The target, the ribosomal processing cysteine protease Prp from Thermotogaceae, poses a problem of mixed chemistry. At the site in question, a helical face rich in acidic side chains lies beside a glycine-containing turn and strands bearing both charged and nonpolar groups. A binder has to cover all this while repaying the polar groups for the water they lose.

The target sequence, possibly one domain of the protein, is: MIKIVFYTFKGGYSGFKINGHSNFDVKGKDIVCAAISALSQHTAKMLVKHCGARIVARQEGLLEVALNNIDNFSNVVLSEFKESIEDLQSQYPRNISLEVKEDANRHTVVCS

The starting binder is a nanobody: EVQLVESGGGLVQAGGSLRLSCVASGITISRRLMAWYRQPPGNERDWVATIDGGSTSYADSVKGRFTVSRDNAKNTLYLQMNSLEPEDTATYYCWDGYKNIWGQGTLVTVSS

In silico complex, binder last:
């Protein structure tokens, strides 16, 4: 199962974490794993490039991205990513776990 | 045209309850990142509560007393406020995090 957590801080998205393995198919043929990897890496790249996001961790079975600053663009990017994950979860409900948590331990500035 | 319109504010005695409503038009609010904020007289706007899909989170000062919810059929976001205190006196704003749209606000006054 791939576990995906979206973090919020004072109303806006502050980052996300992806951990685990889908176990839908064997390595190299796992379409659930491939889809999540493509979406998450694309999202991370957009957030790093345009929003000053940090890669907290990147390794096999783990990706974590954190924002220092929340703005309208980062909220749109993360909203679209979350919708895409929800669409995949509807097709593969046993392979994807999605959760939203308030990020009490991060110091993120919320900008209007 | 996208609009958020708050209502349900008023004068209430400490210990009382109010339910605020935020009716959306021009957008469908189901599953969206939405929040309530409040601005006490003479102070900055503070975060109160967030709803995102089925997940909710609250500022420490309101946790256990306030509940955010939404009615998709009525395209309406709610804030149920119980055990109100004078410090809850503020103008309350509804916010859509995807479009970065704010309502006009509704005034809540809590008297001792």
């Amino acid at each position: 199962m791939i576990k995906i957590v979206f973090y919020t801080f004072k109303g806006g998205y502050s980052g996300f974490k992806i951990n685990g393995h889908s176990n839908f198919d064997v390595k190299g043929k796992d379409i659930v794993c491939a889809a999540i990897s493509a979406l998450s890496q694309h999202t991370a790249k957009m957030l790093v490039k345009h929003c000053g996001a940090r890669i907290v961790a990147r390794q096999e079975g783990l990706l974590e991205v954190a924002l220092n600053n929340i703005d309208n663009f980062s909220n749109v990017v993360l909203s679209e990513f979350k919708e895409s994950i929800e669409d995949l979860q509807s097709q593969y409900p046993r392979n994807i776990s999605l959760e939203v948590k308030e990020d009490a331990n991060r110091h993120t500035v919320v900008c209007s | 045209e996208v609009q958020l319109v708050e209502s349900g504010g008023g004068l209430v005695q400490a210990g009382g309850s109010l339910r605020l409503s935020c009716v959306a038009s021009g957008i469908t609010i189901s599953r969206r990142l939405m929040a309530w904020y409040r601005q006490p007289p003479g102070n900055e706007r503070d975060w109160v509560a967030t709803i995102d899909g089925g997940s909710t989170s609250y500022a420490d000062s309101v946790k256990g007393r306030f509940t955010v919810s939404r009615d998709n059929a009525k395209n309406t976001l709610y804030l149920q406020m119980n055990s109100l205190e004078p410090e809850d006196t503020a103008t309350y704003y509804c916010w859509d995090g995807y479009k970065n749209i704010w309502g006009q606000g509704t005034l809540v006054t809590v008297s001792s």

Residues are numbered sequentially along each chain, without an antibody numbering scheme. Every structure and binding effect described here comes from a model's prediction, and none is an experimental result. Edits are always to the nanobody, and each round is compared with the baseline, the best design up to that point.

The first round is R31K/Y98F. R31, in CDR1, forms a salt bridge with target E86, while Y98, in CDR3, lies against target S79 and E80 and hydrogen bonds to the latter. The modelled interaction gets weaker. K31 only grazes target K82 and E86, and F98 keeps the packing but has no hydroxyl to offer. Either lost polar contact could be responsible.

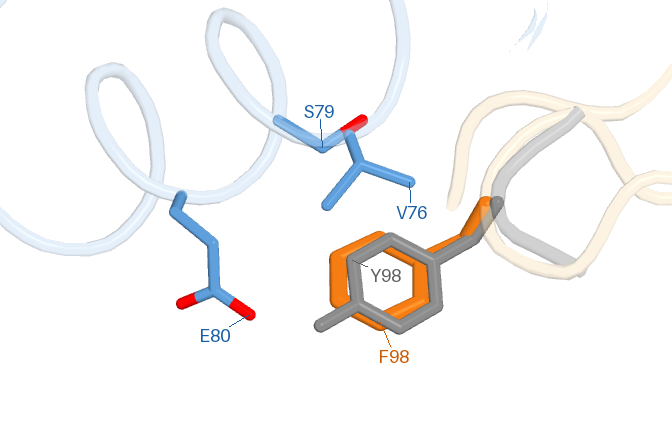
Y98F beside target V76, S79 and E80, with the old side chain gray, the new one orange and target residues blue. Only one of the repeated predictions is pictured each time, with dashes for its possible hydrogen bonds; the description keeps to bonds found in a majority of the models.

Next comes L33T/D52A. L33, in CDR1, rests on target G12 and Y13. D52, in CDR2, hydrogen bonds to that tyrosine, touches target V100 and pairs with target K82. The variant is far inferior by the score, and the model cannot place it reliably. Removing nonpolar cover and a charge pair together probably undermines the patch around target Y13.

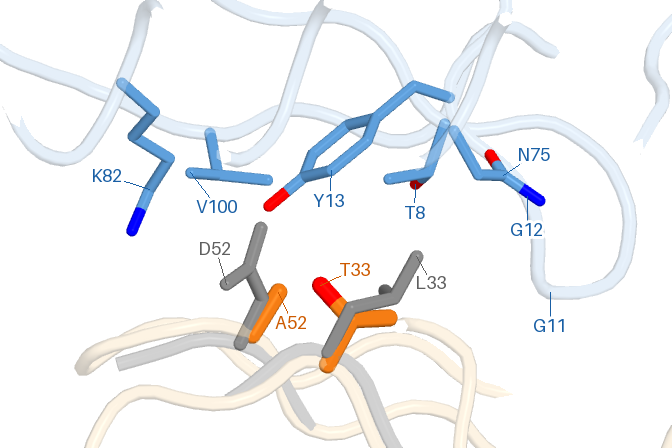
L33T/D52A laid onto the baseline pose, near target G12, Y13, K82 and V100.

S55G/Y98R removes a CDR2 serine that touches target V100 and replaces the tyrosine on target S79 and E80. The calculation disfavors it. G55 makes no lasting contact, while R98 keeps S79 and forms salt bridges with target E80 and E83. Exposed charge pairs may be poor compensation for a ring, though the serine's loss clouds the comparison.

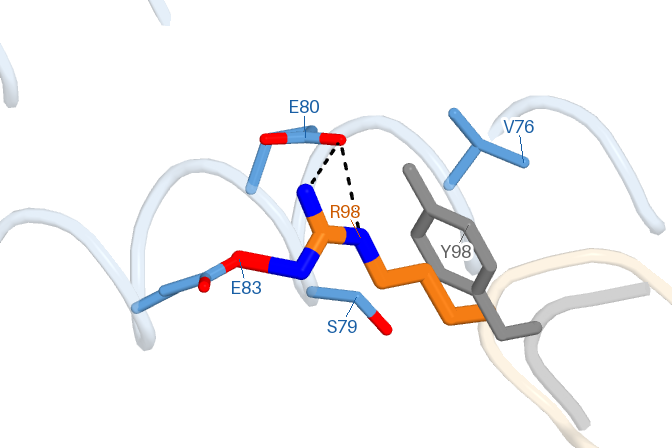
Y98R with target V76, S79, E80 and E83.

In G53S/S55G, the same serine leaves target V100, and CDR2's G53, which has no stable contact, acquires a side chain. This pair comes out ahead in the prediction and becomes the baseline. S53 hydrogen bonds to target K82 and E86, while G55 stays clear. A small hydroxyl bridging two opposite charges is the likely gain, although G55 could contribute through loop flexibility.

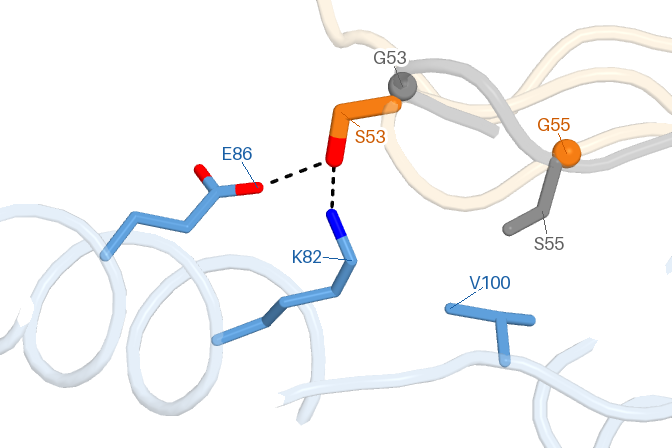
G53S/S55G with target K82, E86 and V100.

Y98R/N100D alters two CDR3 residues: the tyrosine, now spanning target V76, S79 and E80, and an asparagine against target N72. The design is predicted to bind more weakly. D100 still touches N72, and R98 trades the ring's packing for salt bridges to target E80 and E83. The lost packing may matter, as may the added negative charge near an acidic helix.

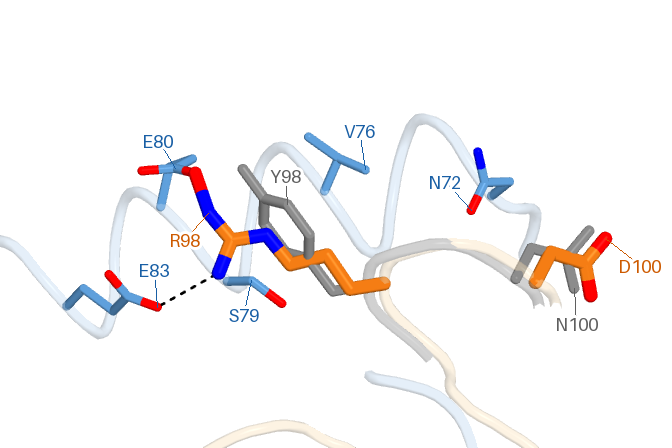
Y98R/N100D with target N72, V76, S79, E80 and E83.

Y98D, on its own, replaces the ring that covers target V76, S79 and E80. It falls far behind in the prediction, and no dependable pose emerges. Aspartate is presumably too short to cover this stretch, and it brings a like charge toward E80.

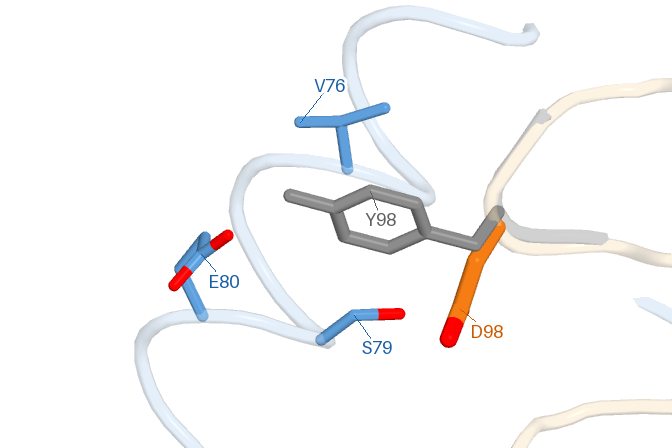
Y98D laid onto the baseline pose, with target V76, S79 and E80.

D52W/Y98T changes the aspartate that engages target Y13, K82 and V100, together with that same tyrosine on the helix. The calculation strongly disfavors the result, leaving its placement uncertain. Tryptophan cannot pair with the lysine and may crowd the site, while threonine lacks the tyrosine's reach. Either could be enough.

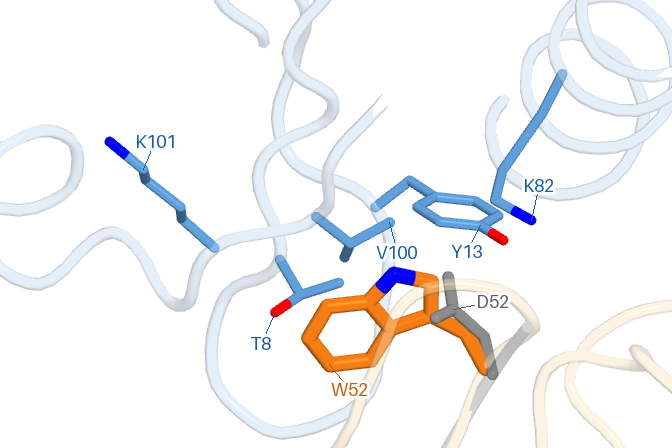
D52W laid onto the baseline pose, near target Y13, K82 and V100.

The next round is G54A/W95F. G54, in CDR2, just brushes target K82 and V100, and W95, in CDR3, sits against target G11. The modelled interaction gets stronger, and both edits are carried forward. A54 packs on V100, while F95 scarcely reaches G11. Around them, nanobody L33 meets G11, framework Y37 moves its backbone hydrogen bond from target K10 to G11, and R31 gains one to the backbone of target E83. The added methyl may help, or the smaller ring may let the binder settle differently.

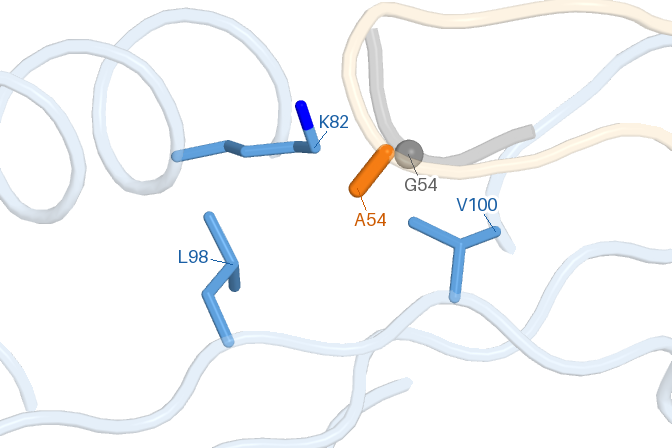
G54A with target K82, L98 and V100.

A54L then enlarges the alanine that touches target V100. The variant is superior by the score and becomes the baseline. L54 extends across target L98, E99 and V100. With only one edit involved, the gain belongs to the leucine, most likely because it buries more nonpolar surface along this strand.

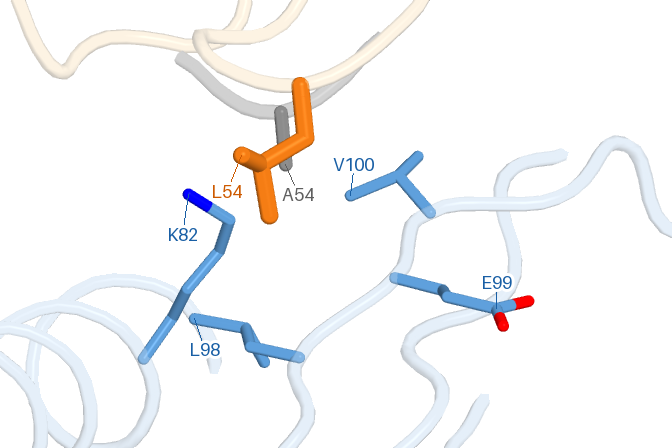
A54L with target K82, L98, E99 and V100.

T28S/G97N combines a CDR1 position that has no persistent contact with a CDR3 glycine whose backbone hydrogen bonds to target N72. The prediction is essentially unchanged, so the baseline stays. S28 remains out of contact. N97 keeps the backbone bond, adds one to the backbone of target G11 and touches target N75, contacts that yield no evident benefit.

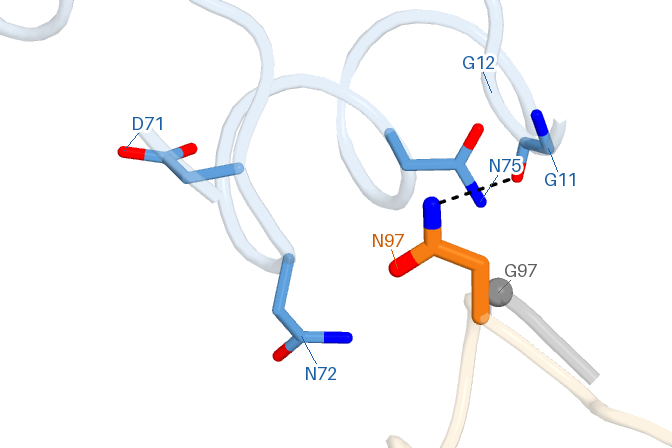
G97N with target G11, G12, N72 and N75.

Y98L puts an aliphatic side chain where tyrosine covers target V76, S79 and E80, bonding to E80 through its hydroxyl and to target N72 through its backbone. Predicted binding is weaker. L98 touches target N75 and S79 but makes neither hydrogen bond, and nanobody R31 loses its hold on target E83 and D87. Hydrophobicity alone seems insufficient here, and the tyrosine may help position the rest of the interface.

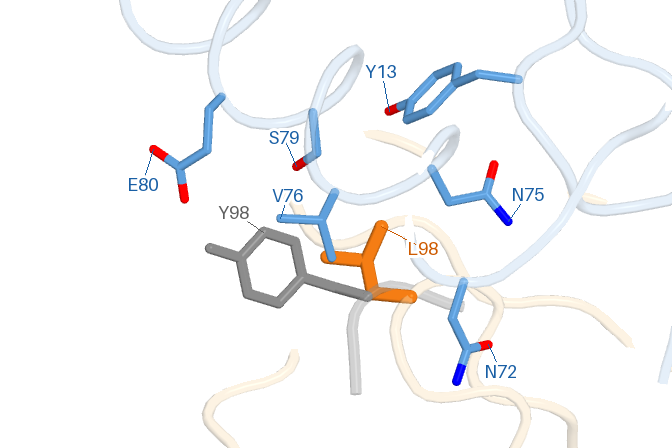
Y98L with target N72, N75, V76, S79 and E80.

R31L/L33I concerns CDR1. In the baseline, R31 engages target E83 and forms salt bridges with E86 and D87, while L33 covers target G11, G12 and Y13. The variant is much inferior by the score and has no trustworthy pose. Leucine cannot answer the acidic cluster, and isoleucine's branch near the backbone may fit the turn poorly. Their separate costs are unknown.

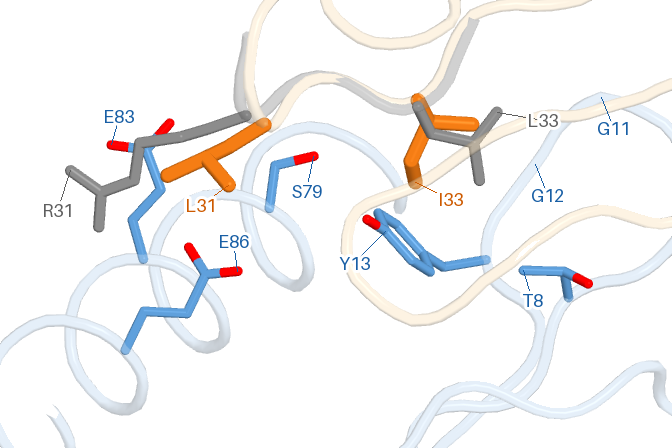
R31L/L33I laid onto the baseline pose, near target G11, G12, Y13, E83 and E86.

S53G/Y98R removes the hydroxyl linking target K82 and E86 and exchanges the tyrosine along target V76, S79 and E80. The modelled interaction gets much weaker. G53 has no lasting contact, R98 again pairs with target E80 and E83, and nanobody R31 lets go of E83 and D87. The two arginines may compete for E83, compounding the loss of the serine's bonds.

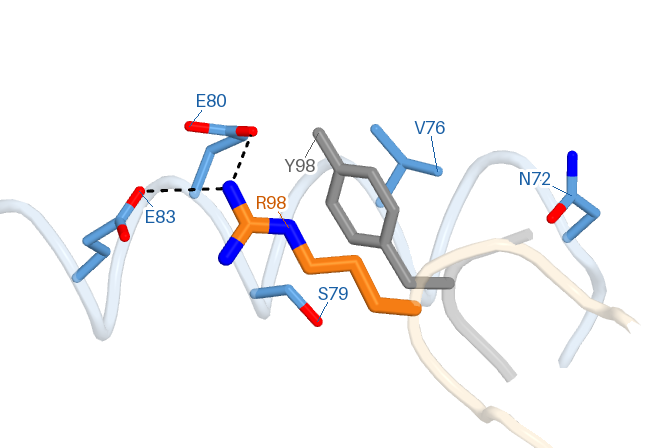
Y98R with target N72, V76, S79, E80 and E83.

G97N alone replaces the glycine whose backbone bonds to target N72. It comes out about level in the prediction and is not kept. The contacts with target G11 and N75 reappear, and nanobody K63 pairs with target E102. Perhaps desolvating the amide and losing glycine's backbone freedom cancel these gains.

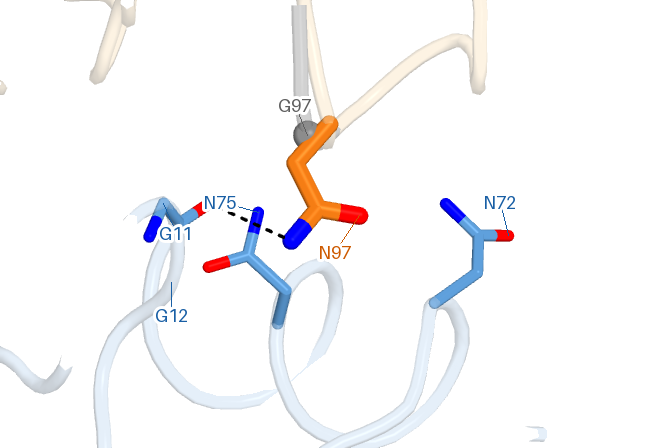
G97N with target G11, G12, N72 and N75.

T50I changes a CDR2 threonine that hydrogen bonds to the backbone of target K10. This design is predicted to bind far more weakly. I50 packs on target T8 and G11 without that bond, while nanobody Y37 loses G11 and D52 loses target V100. The larger, nonpolar side chain probably leaves a backbone group unsatisfied and displaces its neighbours.

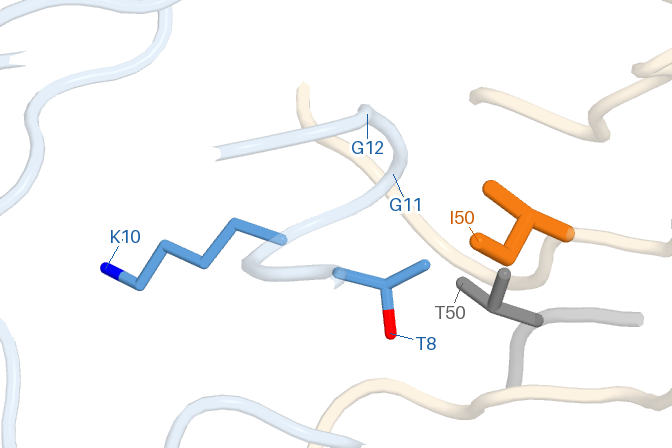
T50I with target T8, K10, G11 and G12.

S57L/Y98D replaces a CDR2 serine resting on target E102 and the tyrosine on target V76, S79 and E80. It is heavily disfavored by the calculation. L57 reaches target T8, K101 and E102, D98 keeps only a hydrogen bond to S79, and nanobody R31 loses its bonds to target E83 and D87. Y98D was very costly alone in an earlier baseline, so little can be concluded about the leucine.

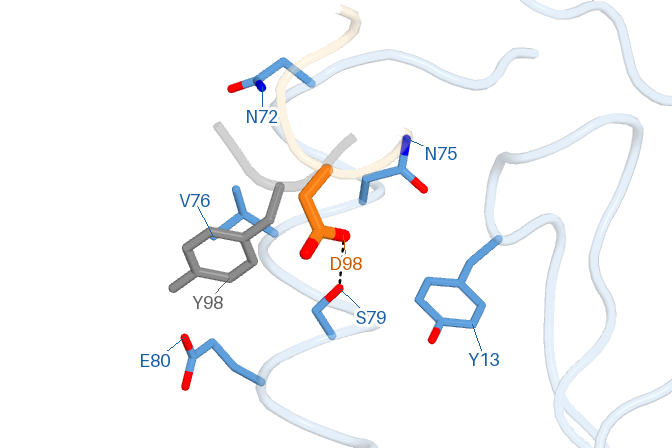
Y98D with target N72, V76, S79 and E80.

F95W/Y98R restores tryptophan where phenylalanine hardly meets target G11, and again exchanges the tyrosine on the helix. The pair ends up far behind in the prediction. W95 packs on G11 and R98 pairs with target E80 and E83, but nanobody R31 loses E83 and Y37 shifts its bond back to target K10. Every variant with R98 has fallen behind, which makes the arginine a suspect, though the larger ring may add to the cost.

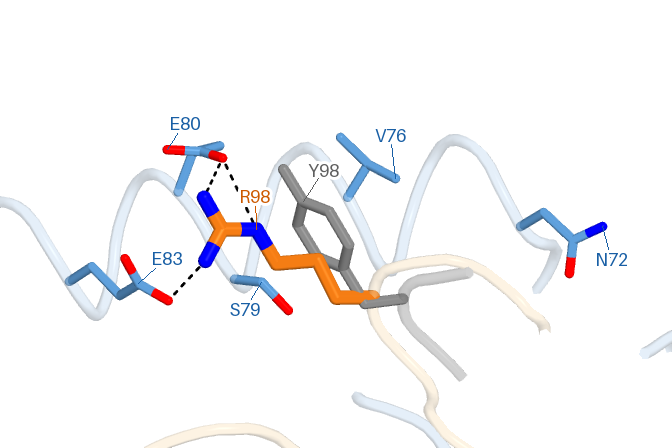
Y98R with target N72, V76, S79, E80 and E83.

The best design is therefore the one reached with A54L, carrying G53S/G54L/S55G/W95F relative to the start. It is far superior to the starting nanobody by the score, and its interface is modelled with confidence.

Its sequence is: EVQLVESGGGLVQAGGSLRLSCVASGITISRRLMAWYRQPPGNERDWVATIDSLGTSYADSVKGRFTVSRDNAKNTLYLQMNSLEPEDTATYYCFDGYKNIWGQGTLVTVSS

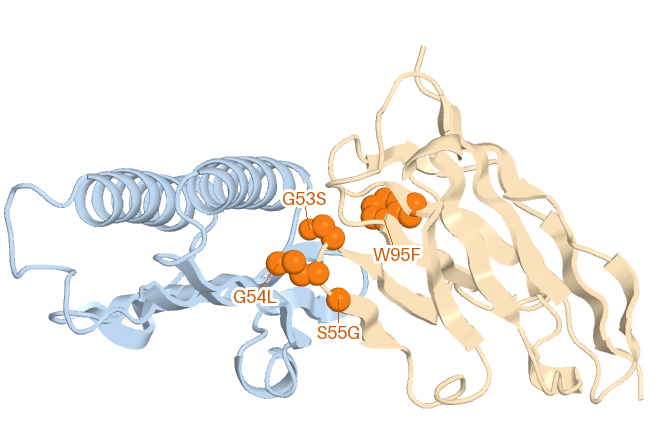
The whole final complex, with the target pale blue, the binder pale orange and the side chains that differ from the start as orange spheres.

For this target, the predictions favor a tyrosine at binder position 98, laying its ring along target V76, S79 and E80 and bonding to the glutamate. They favor leucine at 54 over the target strand from L98 to V100, and threonine at 50 against the backbone of target K10. Single edits support each of these. Paired edits suggest keeping arginine at 31 for target E86 and D87, leucine at 33 over the turn, aspartate at 52 for target Y13 and K82, and serine at 53 between target K82 and E86. G55 and F95 belong to the best design, but their individual value is unresolved.

The changes to avoid, on these predictions, are an acidic or aliphatic residue at 98, nonpolar bulk at 50, and probably trading the tyrosine for extra salt bridges. The calculation favors added nonpolar coverage of the target strand, provided the existing hydrogen bonds and charge pairs stay in place.